Client: The target is a putative bacterial quinol monooxygenase, with this sequence: MSSDNQAITVLGQVRAKARHEADVRAGLQALIEPARLESGCISYEMFEDVEHTGSFYFVEEWESQSALHLHVKRLQPHMNKILPMLSQQLQISVIRPPE

The starting antibody Fv, numbered sequentially along each chain, is: VH: QVQLKESGPGLVAPSQSLSITCTVSGFSITDYDANWVRQPPEKGLEWLGMIEVDGSISYNSALKSRLSITKDNSKSQVFLKMNSLQTDDTARYYCAMYHYDYLTVYWGQGTLVTVSA VL: NIMMTQSPSSLAVSAGEKVTMSCKSSQSLYLLVYKKNDLAWYQQKPGQSPKLLIYWASNRASGVPDRFTGSGSGTDFTLTINSVQTEDLAVYYCHQDLDGTTFGGGTKLEIK

Computed backbone of the complex, before any changes:
Amino acid sequence: MSSDNQAITVLGQVRAKARHEADVRAGLQALIEPARLESGCISYEMFEDVEHTGSFYFVEEWESQSALHLHVKRLQPHMNKILPMLSQQLQISVIRPPE
Amino acid sequence: QVQLKESGPGLVAPSQSLSITCTVSGFSITDYDANWVRQPPEKGLEWLGMIEVDGSISYNSALKSRLSITKDNSKSQVFLKMNSLQTDDTARYYCAMYHYDYLTVYWGQGTLVTVSA
Amino acid sequence: NIMMTQSPSSLAVSAGEKVTMSCKSSQSLYLLVYKKNDLAWYQQKPGQSPKLLIYWASNRASGVPDRFTGSGSGTDFTLTINSVQTEDLAVYYCHQDLDGTTFGGGTKLEIK
């Protein structure tokens, strides 16, 4: 098993349905401060695409895989409320520097 | 060699308390969610509670008032205490370790606890 | 807690037959970050501890034969045994660990 010492970067893209942009933005914004307070959260940032209203991006950094594990479990109930308002499947990638 | 071994009292009188220790060898428990599960004779698996990698604890809501789970990472041990036992608490009690990779799971052989007057 | 409902509670088939069993959860088990369902299937043979068969709803654990196939997503999941063998006599449990850890009631498989 690899060591659980390496920081992990997560990139997410969320696209709201027409007429749901404000609700999705508010729902996603509400996730930020709780996530930043979680053990092992290095950073948790949300962005909106300047050319496409309702397209949101997340850039997250976690200290370890175990920190991300706990966040993933805690996030799920909140995202379940948002999912019906999305126009496409979520795009989420767990990434690292290339070797 | 990976091993989980539950150690408990075997026989307990009604209204008394149960204490079980899960002792782990072959891996570090710090990367696992530690779970307690019981199985009454000829019945299904019932989750009792867990202690997560960050020390957060959750319990089966129907049993919460009677349960306490703790761990000692340095000794590779997880502890279950259950109060106010009744005969329907007779079961095999398992510890199960779930790694945060979602594919590595270890189960002990379980220890039988019989609650009888 | 997330409720897990399995059906049927028991069944008996002859060796070589195909078996299908169902598991339903009260909430979606699809983890958005991992793009996978947090649903596992366990096999418990008589007198033994539970053994992981399927993780992530459809991935066979190490050493599990090809005849075991997991499928489904969200709230509805299926375990299929394509050609049942006599050693498959067991109770099969579905399991989630998204919110607490809960098991279905089990499906008991008997071989005629």

Consultant: Every structure and outcome here comes from comparing computed models, and none is measured.

Client: VH Asp31 sits near the like charge of target Asp4. In CDR-L1, VL Leu32 contacts target Gln76, Met79, Leu83 and Leu90, with a backbone hydrogen bond to Gln76. Does VH p.Asp31Asn/VL p.Leu32Asn make the association less stable?

Consultant: No, it is predicted to become more stable. Asn31 has no steady contact, while Asn32 keeps the backbone bond and adds another to target Gln76. Relieved repulsion or the added bond could explain the gain. This candidate becomes the incumbent.

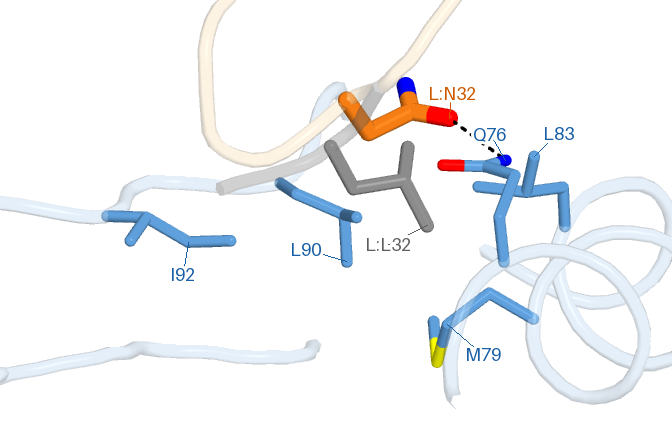
VL p.Leu32Asn near target Gln76, Met79, Leu83 and Leu90, with the old side chain gray, the new one orange and target residues blue. Dashes in these pictures mark polar contacts in a single prediction; the text follows the consensus of the predictions, so the two can differ.

Client: VL Tyr34 hydrogen-bonds to target His69 and rests against it and Val72. What does VL p.Tyr34Asp do to binding?

Consultant: It greatly weakens predicted binding, and no reliable pose emerges. A short, charged side chain probably cannot replace a ring on this helical surface. Tyr34 stays.

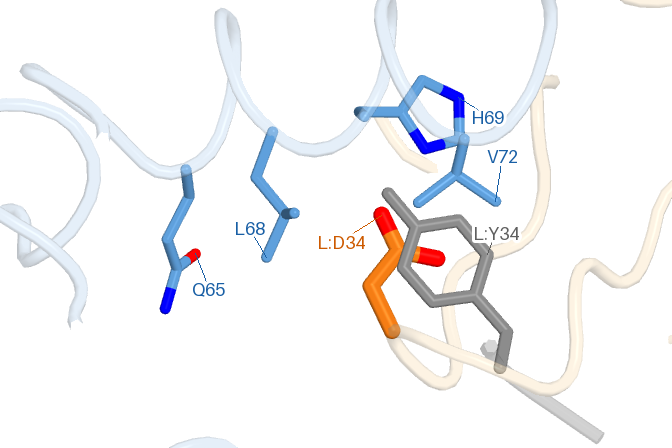
VL p.Tyr34Asp beside target Gln65, Leu68, His69 and Val72.

Client: VL Asp38, also in CDR-L1, has no steady target contact. Is VL p.Asp38Glu deleterious to binding?

Consultant: No, it is predicted to be advantageous. Glu38 hydrogen-bonds to target His69, presumably because the extra methylene brings the carboxylate within reach. VH Asn31 also gains a bond to target Asn5. Glu38 joins the incumbent.

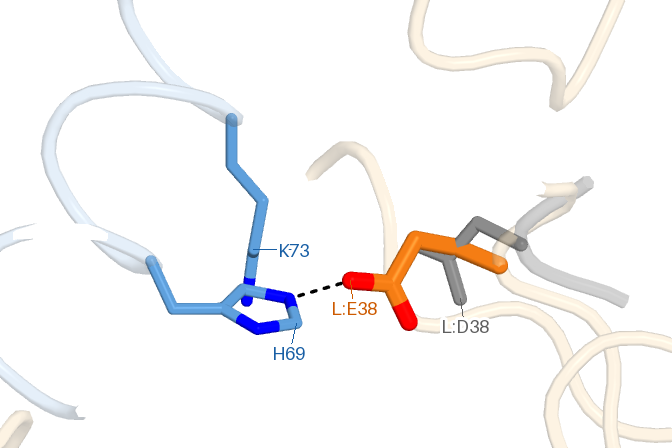
VL p.Asp38Glu with target His69 and Lys73.

Client: In CDR-H2, VH Asp54 contacts target Leu70 and forms a salt bridge with Arg74. VL Asn32 bonds to target Gln76, and VL Val33 touches target Val72 and Ile92. Does VH p.Asp54Trp/VL p.Asn32Tyr/VL p.Val33Ile destabilize the association?

Consultant: Yes, the modelled association is far less stable, with no dependable pose. Tryptophan cannot form the salt bridge, a plausible cost, but the three effects cannot be separated. None is kept.

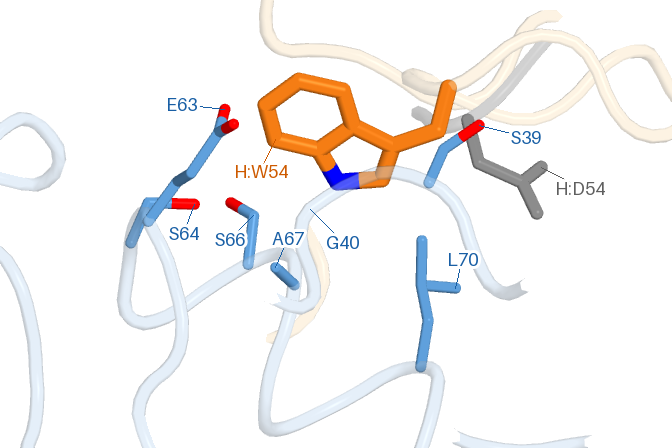
VH p.Asp54Trp near target Ser39, Glu63, Ser66 and Leu70.

Client: VL Tyr34 now bonds to the backbone of target His69 and lies against His69 and Val72. How does VL p.Tyr34Gly affect binding?

Consultant: Predicted binding falls sharply. Gly34 only grazes target Val72. Together with the aspartate result, this suggests the position needs a large side chain covering the helix. The incumbent stands.

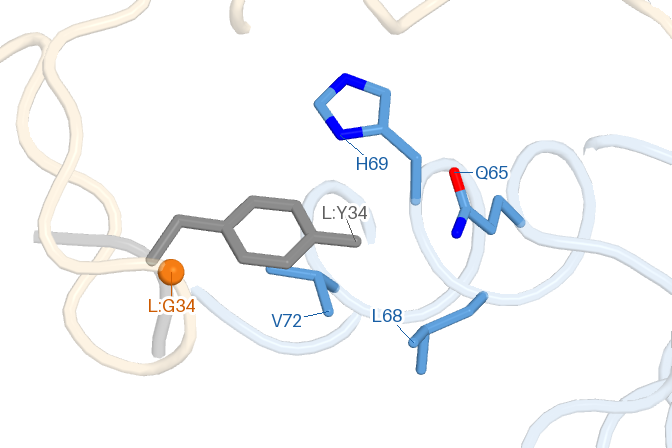
VL p.Tyr34Gly beside target Gln65, Leu68, His69 and Val72.

Client: VL Leu31 nestles against target Val72, Lys73 and Gln76. Is VL p.Leu31Phe deleterious?

Consultant: Yes, severely so in the prediction, which settles on no trustworthy pose. Phenylalanine is also hydrophobic, so its larger, rigid shape is the likelier problem. Leu31 remains.

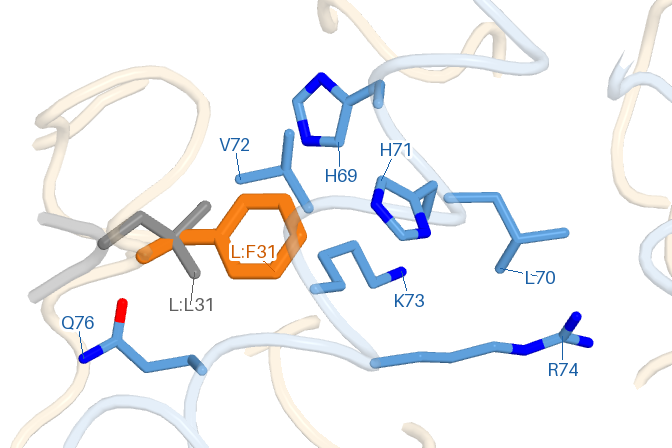
VL p.Leu31Phe laid onto the incumbent's pose, near target Val72, Lys73 and Gln76.

Client: VL Val33 touches target Val72 and Ile92. Does VL p.Val33Tyr make the association less stable?

Consultant: No, computed stability rises. Tyr33 keeps both contacts, adds target Leu68 and Leu75, and hydrogen-bonds to target Glu60. It seems to fill a space between helix and strands, with its ring among hydrophobic residues and its hydroxyl meeting a carboxylate. It is carried forward.

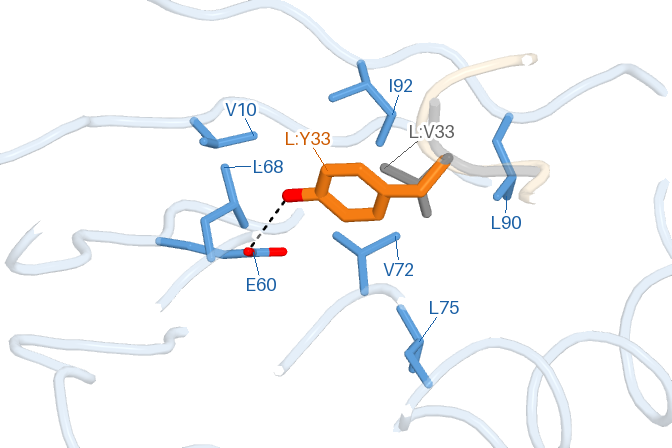
VL p.Val33Tyr among target Glu60, Leu68, Val72, Leu75 and Ile92.

Client: In CDR-H3, VH Tyr100 lies against target Ser66 and His69. VL Leu31 touches target Val72, Lys73 and Gln76, and VL Tyr33 has the contacts just described. What does VH p.Tyr100Asn/VL p.Leu31Val/VL p.Tyr33Gly do to binding?

Consultant: It is expected to weaken binding greatly. Asn100 and Gly33 only brush the target, the Glu60 bond disappears, and Val31 retains just target Val72. Shrinking three side chains probably strips away too much packing, though each one's share is unknown. The incumbent is unchanged.

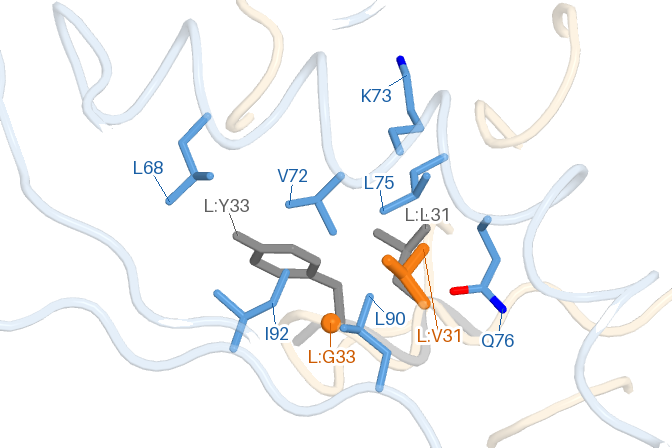
VL p.Tyr33Gly and VL p.Leu31Val near target Leu68, Val72, Lys73, Gln76 and Ile92.

Client: VH Tyr102 has no steady contact in the incumbent. VL Tyr33 reaches target Glu60 and the hydrophobic residues nearby, and VL Glu38 bonds to target His69. Is VH p.Tyr102His/VL p.Tyr33Ile/VL p.Glu38Gly deleterious?

Consultant: Yes, the model finds it strongly deleterious. His102 meets target His69, but Ile33 touches only target Val72 and Ile92, and Gly38 loses its bond. Giving up the contacts from two earlier gains is the likely cause. All three are dropped.

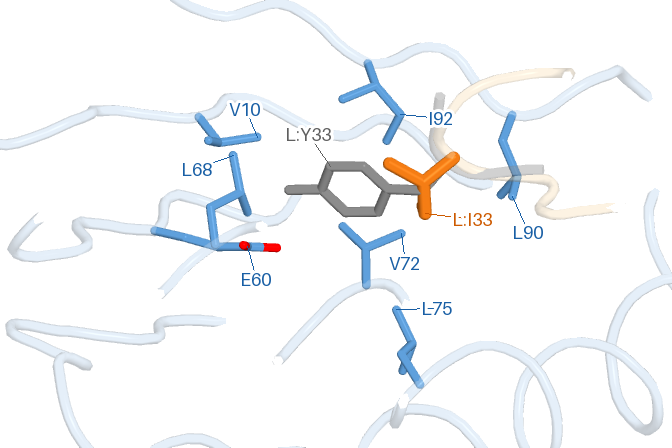
VL p.Tyr33Ile among target Glu60, Leu68, Val72, Leu75 and Ile92.

Client: In CDR-H1, VH Asn31 hydrogen-bonds to target Asn5. Does VH p.Asn31Leu lower the stability of the association?

Consultant: Yes, predicted stability drops. Leu31 loses that bond and only skims target Asp4 and Ser66. A bulky hydrophobic group probably suits these polar neighbours poorly. VH keeps Asn31.

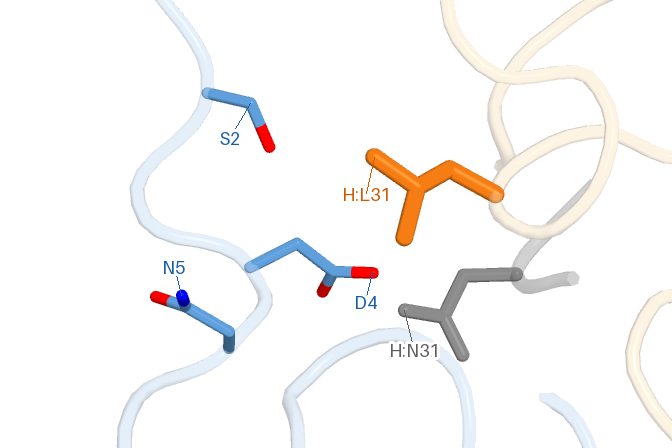
VH p.Asn31Leu near target Ser2, Asp4 and Asn5.

Client: VL Tyr30 lightly touches target Gln76. VL Tyr34 bonds to target Gln65 and the His69 backbone while covering His69 and Val72, and VL Glu38 bonds to target His69. What does VL p.Tyr30Gln/p.Tyr34Phe/p.Glu38Gln do to binding?

Consultant: It weakens modelled binding by a wide margin. Gln30 still only grazes target Gln76, Phe34 contacts target Leu68 and Val72, and Gln38 scarcely reaches target His69. The salt bridge from VL Asp97 to target Lys73 also goes. Losing several polar contacts together may explain it, but no single mutation can be blamed. The incumbent holds.

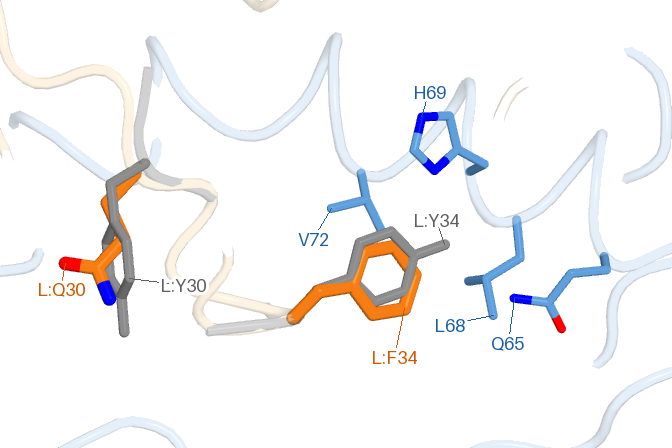
VL p.Tyr34Phe and VL p.Tyr30Gln, with target Gln65, Leu68, His69 and Val72.

Client: VH Val53 brushes target Ser66 and Leu70, VH Asp101 has no steady contact, and VL Tyr34 engages target Gln65, His69 and Val72. Is VH p.Val53Lys/VH p.Asp101Glu/VL p.Tyr34Asp deleterious?

Consultant: Yes, it is predicted to be very damaging, and the pose shifts. Lys53 grazes target Ser39, while Glu101 bonds to it but approaches the like charge of target Glu63. Asp34 bonds to target His69, yet VH Ser56 loses its bond to target Arg74. Asp34 was already costly alone, so it may account for much of this. Nothing is retained.

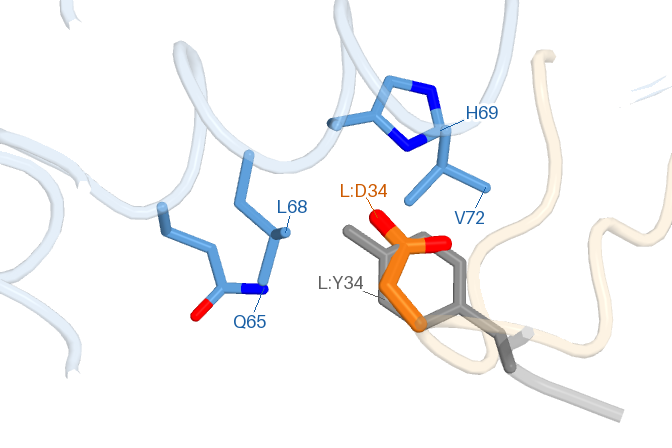
VL p.Tyr34Asp with target Gln65, Leu68, His69 and Val72.

Client: VH Tyr102, in CDR-H3, makes no lasting target contact. Does VH p.Tyr102Gly make the association less stable?

Consultant: Yes, the computed association is less stable. Gly102 makes no steady contact either, and VL Tyr33 loses touch with target Leu75. The effect looks indirect, perhaps because glycine loosens the loop. Tyr102 stays.

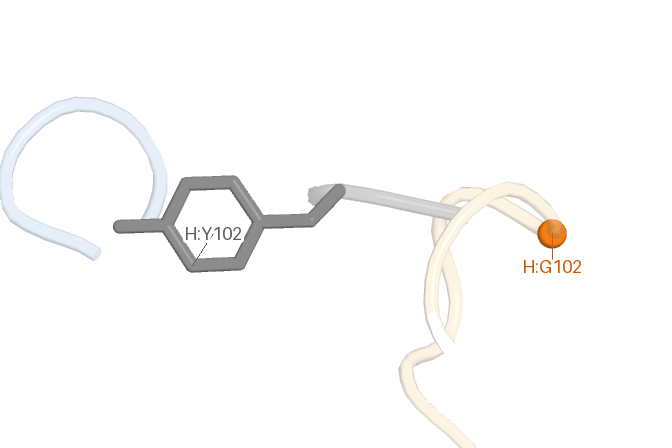
VH p.Tyr102Gly, with the incumbent laid onto the new pose and no target residue close enough to draw.

Client: At that same position without contacts, what does VH p.Tyr102Ile do to binding?

Consultant: Nothing notable; predicted binding holds steady. Ile102 also forms no steady contact, so a sizeable side chain seems sufficient, even without a ring. The incumbent keeps its place.

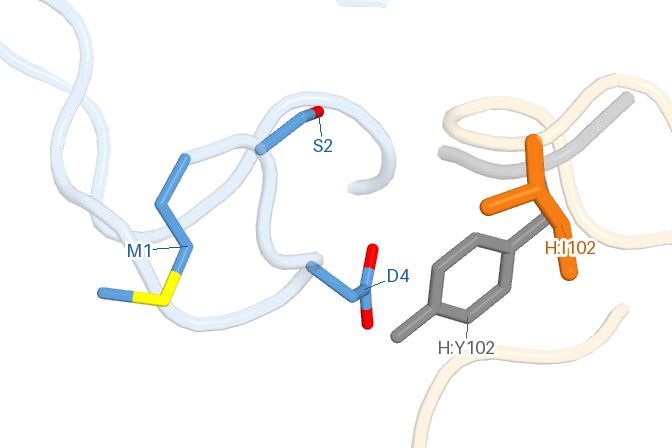
VH p.Tyr102Ile with target Met1, Ser2 and Asp4.

Client: Is VH p.Tyr102Phe, which removes only that tyrosine's hydroxyl, deleterious?

Consultant: No, it is neutral in the model. Phe102 likewise has no steady partner on the target, and the hydroxyl appears dispensable. With nothing gained, Tyr102 remains.

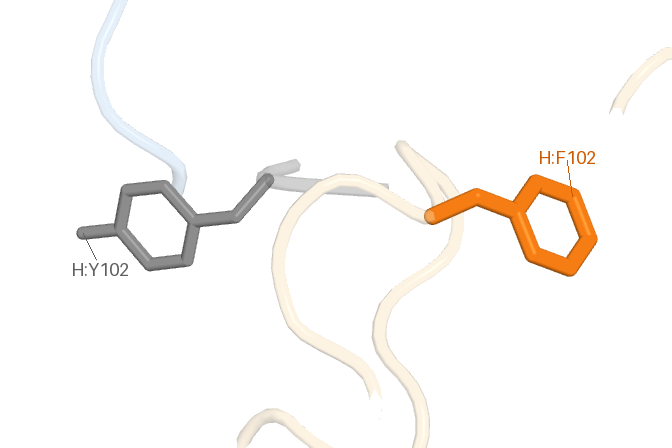
VH p.Tyr102Phe, with the incumbent laid onto the new pose and no target residue near enough to show.

Client: VL Leu31 still sits against target Val72, Lys73 and Gln76. Does VL p.Leu31Tyr destabilize the association?

Consultant: Yes, predicted stability falls steeply, and no credible pose is found. Both aromatic replacements fare alike, which suggests too little room for a ring against this part of the helix. Leucine is kept.

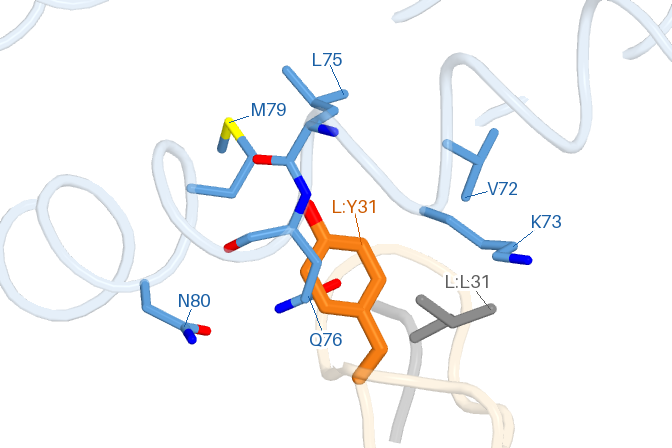
VL p.Leu31Tyr laid onto the incumbent's pose, near target Val72, Lys73, Gln76 and Asn80.

Client: VH Asn31 retains its hydrogen bond to target Asn5. What does VH p.Asn31Gly do to binding?

Consultant: It strengthens predicted binding. Gly31 gives up the bond and only skims target Asp4 and Ser66, much as leucine did, so contacts do not explain the gain. Less bulk or greater backbone freedom may help here. Gly31 enters the incumbent.

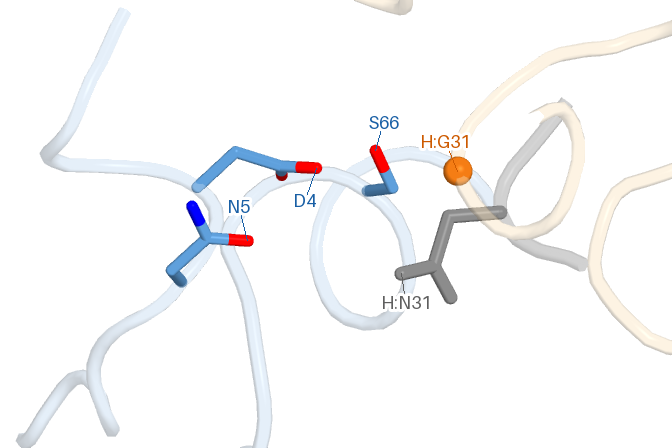
VH p.Asn31Gly near target Asp4, Asn5 and Ser66.

Client: VH Tyr98 and VL Leu39 have no steady target contacts. VL Tyr34 bonds to the backbone of target His69 and covers His69 and Val72. Is VH p.Tyr98Phe/VL p.Tyr34Phe/VL p.Leu39Phe deleterious?

Consultant: No, the prediction makes it advantageous, and all three are adopted. Phe34 loses the bond but lies against target Leu68, His69 and Val72, while Phe98 and Phe39 make no steady contact. VH Tyr100 gains a hydrogen bond to target Asp4. The credit cannot be divided, but the ring at VL 34 appears to matter more than its hydroxyl.

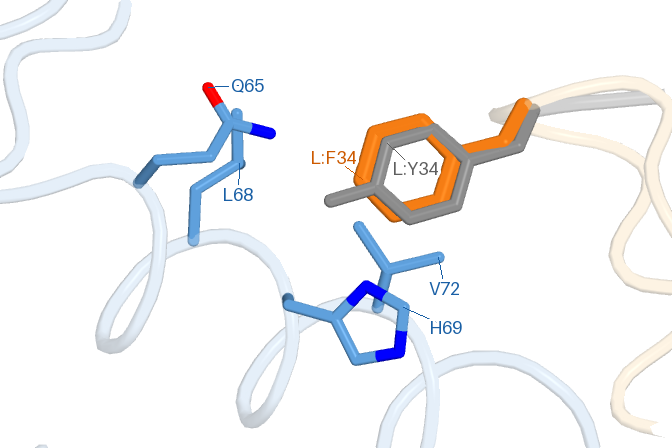
VL p.Tyr34Phe beside target Gln65, Leu68, His69 and Val72.

Client: Which design is best overall?

Consultant: That last candidate, which is predicted to bind far better than the start and has a confidently modelled interface. It carries VH p.Asp31Gly/p.Tyr98Phe and VL p.Leu32Asn/p.Val33Tyr/p.Tyr34Phe/p.Asp38Glu/p.Leu39Phe.

Its sequence is: VH: QVQLKESGPGLVAPSQSLSITCTVSGFSITGYDANWVRQPPEKGLEWLGMIEVDGSISYNSALKSRLSITKDNSKSQVFLKMNSLQTDDTARYYCAMFHYDYLTVYWGQGTLVTVSA VL: NIMMTQSPSSLAVSAGEKVTMSCKSSQSLYLNYFKKNEFAWYQQKPGQSPKLLIYWASNRASGVPDRFTGSGSGTDFTLTINSVQTEDLAVYYCHQDLDGTTFGGGTKLEIK

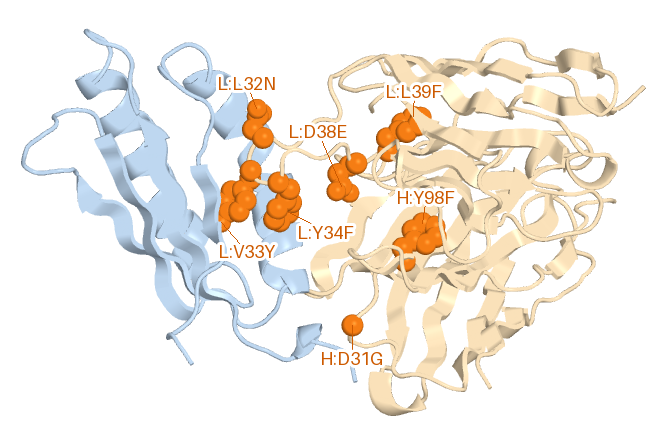
The whole final complex, with the target pale blue, the binder pale orange and side chains that differ from the start as orange spheres.

Client: What does this target want from a binder?

Consultant: The predictions favor a close fit between CDR-L1 and the target's helical surface from Leu68 to Gln76. That means leucine at VL 31, tyrosine at VL 33 reaching target Glu60 through hydrophobic surroundings, and an aromatic ring at VL 34. Glutamate at VL 38 reaches target His69 where aspartate falls short. VL Asn32 bonds to target Gln76, though its benefit was never isolated.

In the final model, VH Glu52 and Asp54 form salt bridges with target Arg74, supported by a hydrogen bond from VH Ser56. VH Tyr100 spans target Asp4, Gln65, Ser66 and His69, and the backbones of target Lys73 and Leu90 or their binder partners add further bonds, involving VL Asp97 and Lys35 respectively. None of these binder positions was varied alone, so their importance is inferred mainly from contacts. The predictions also favor glycine at VH 31 and a sizeable side chain at VH 102.

They argue against rings at VL 31, aspartate or glycine at VL 34, smaller side chains at VL 33 and 38, leucine at VH 31 and glycine at VH 102.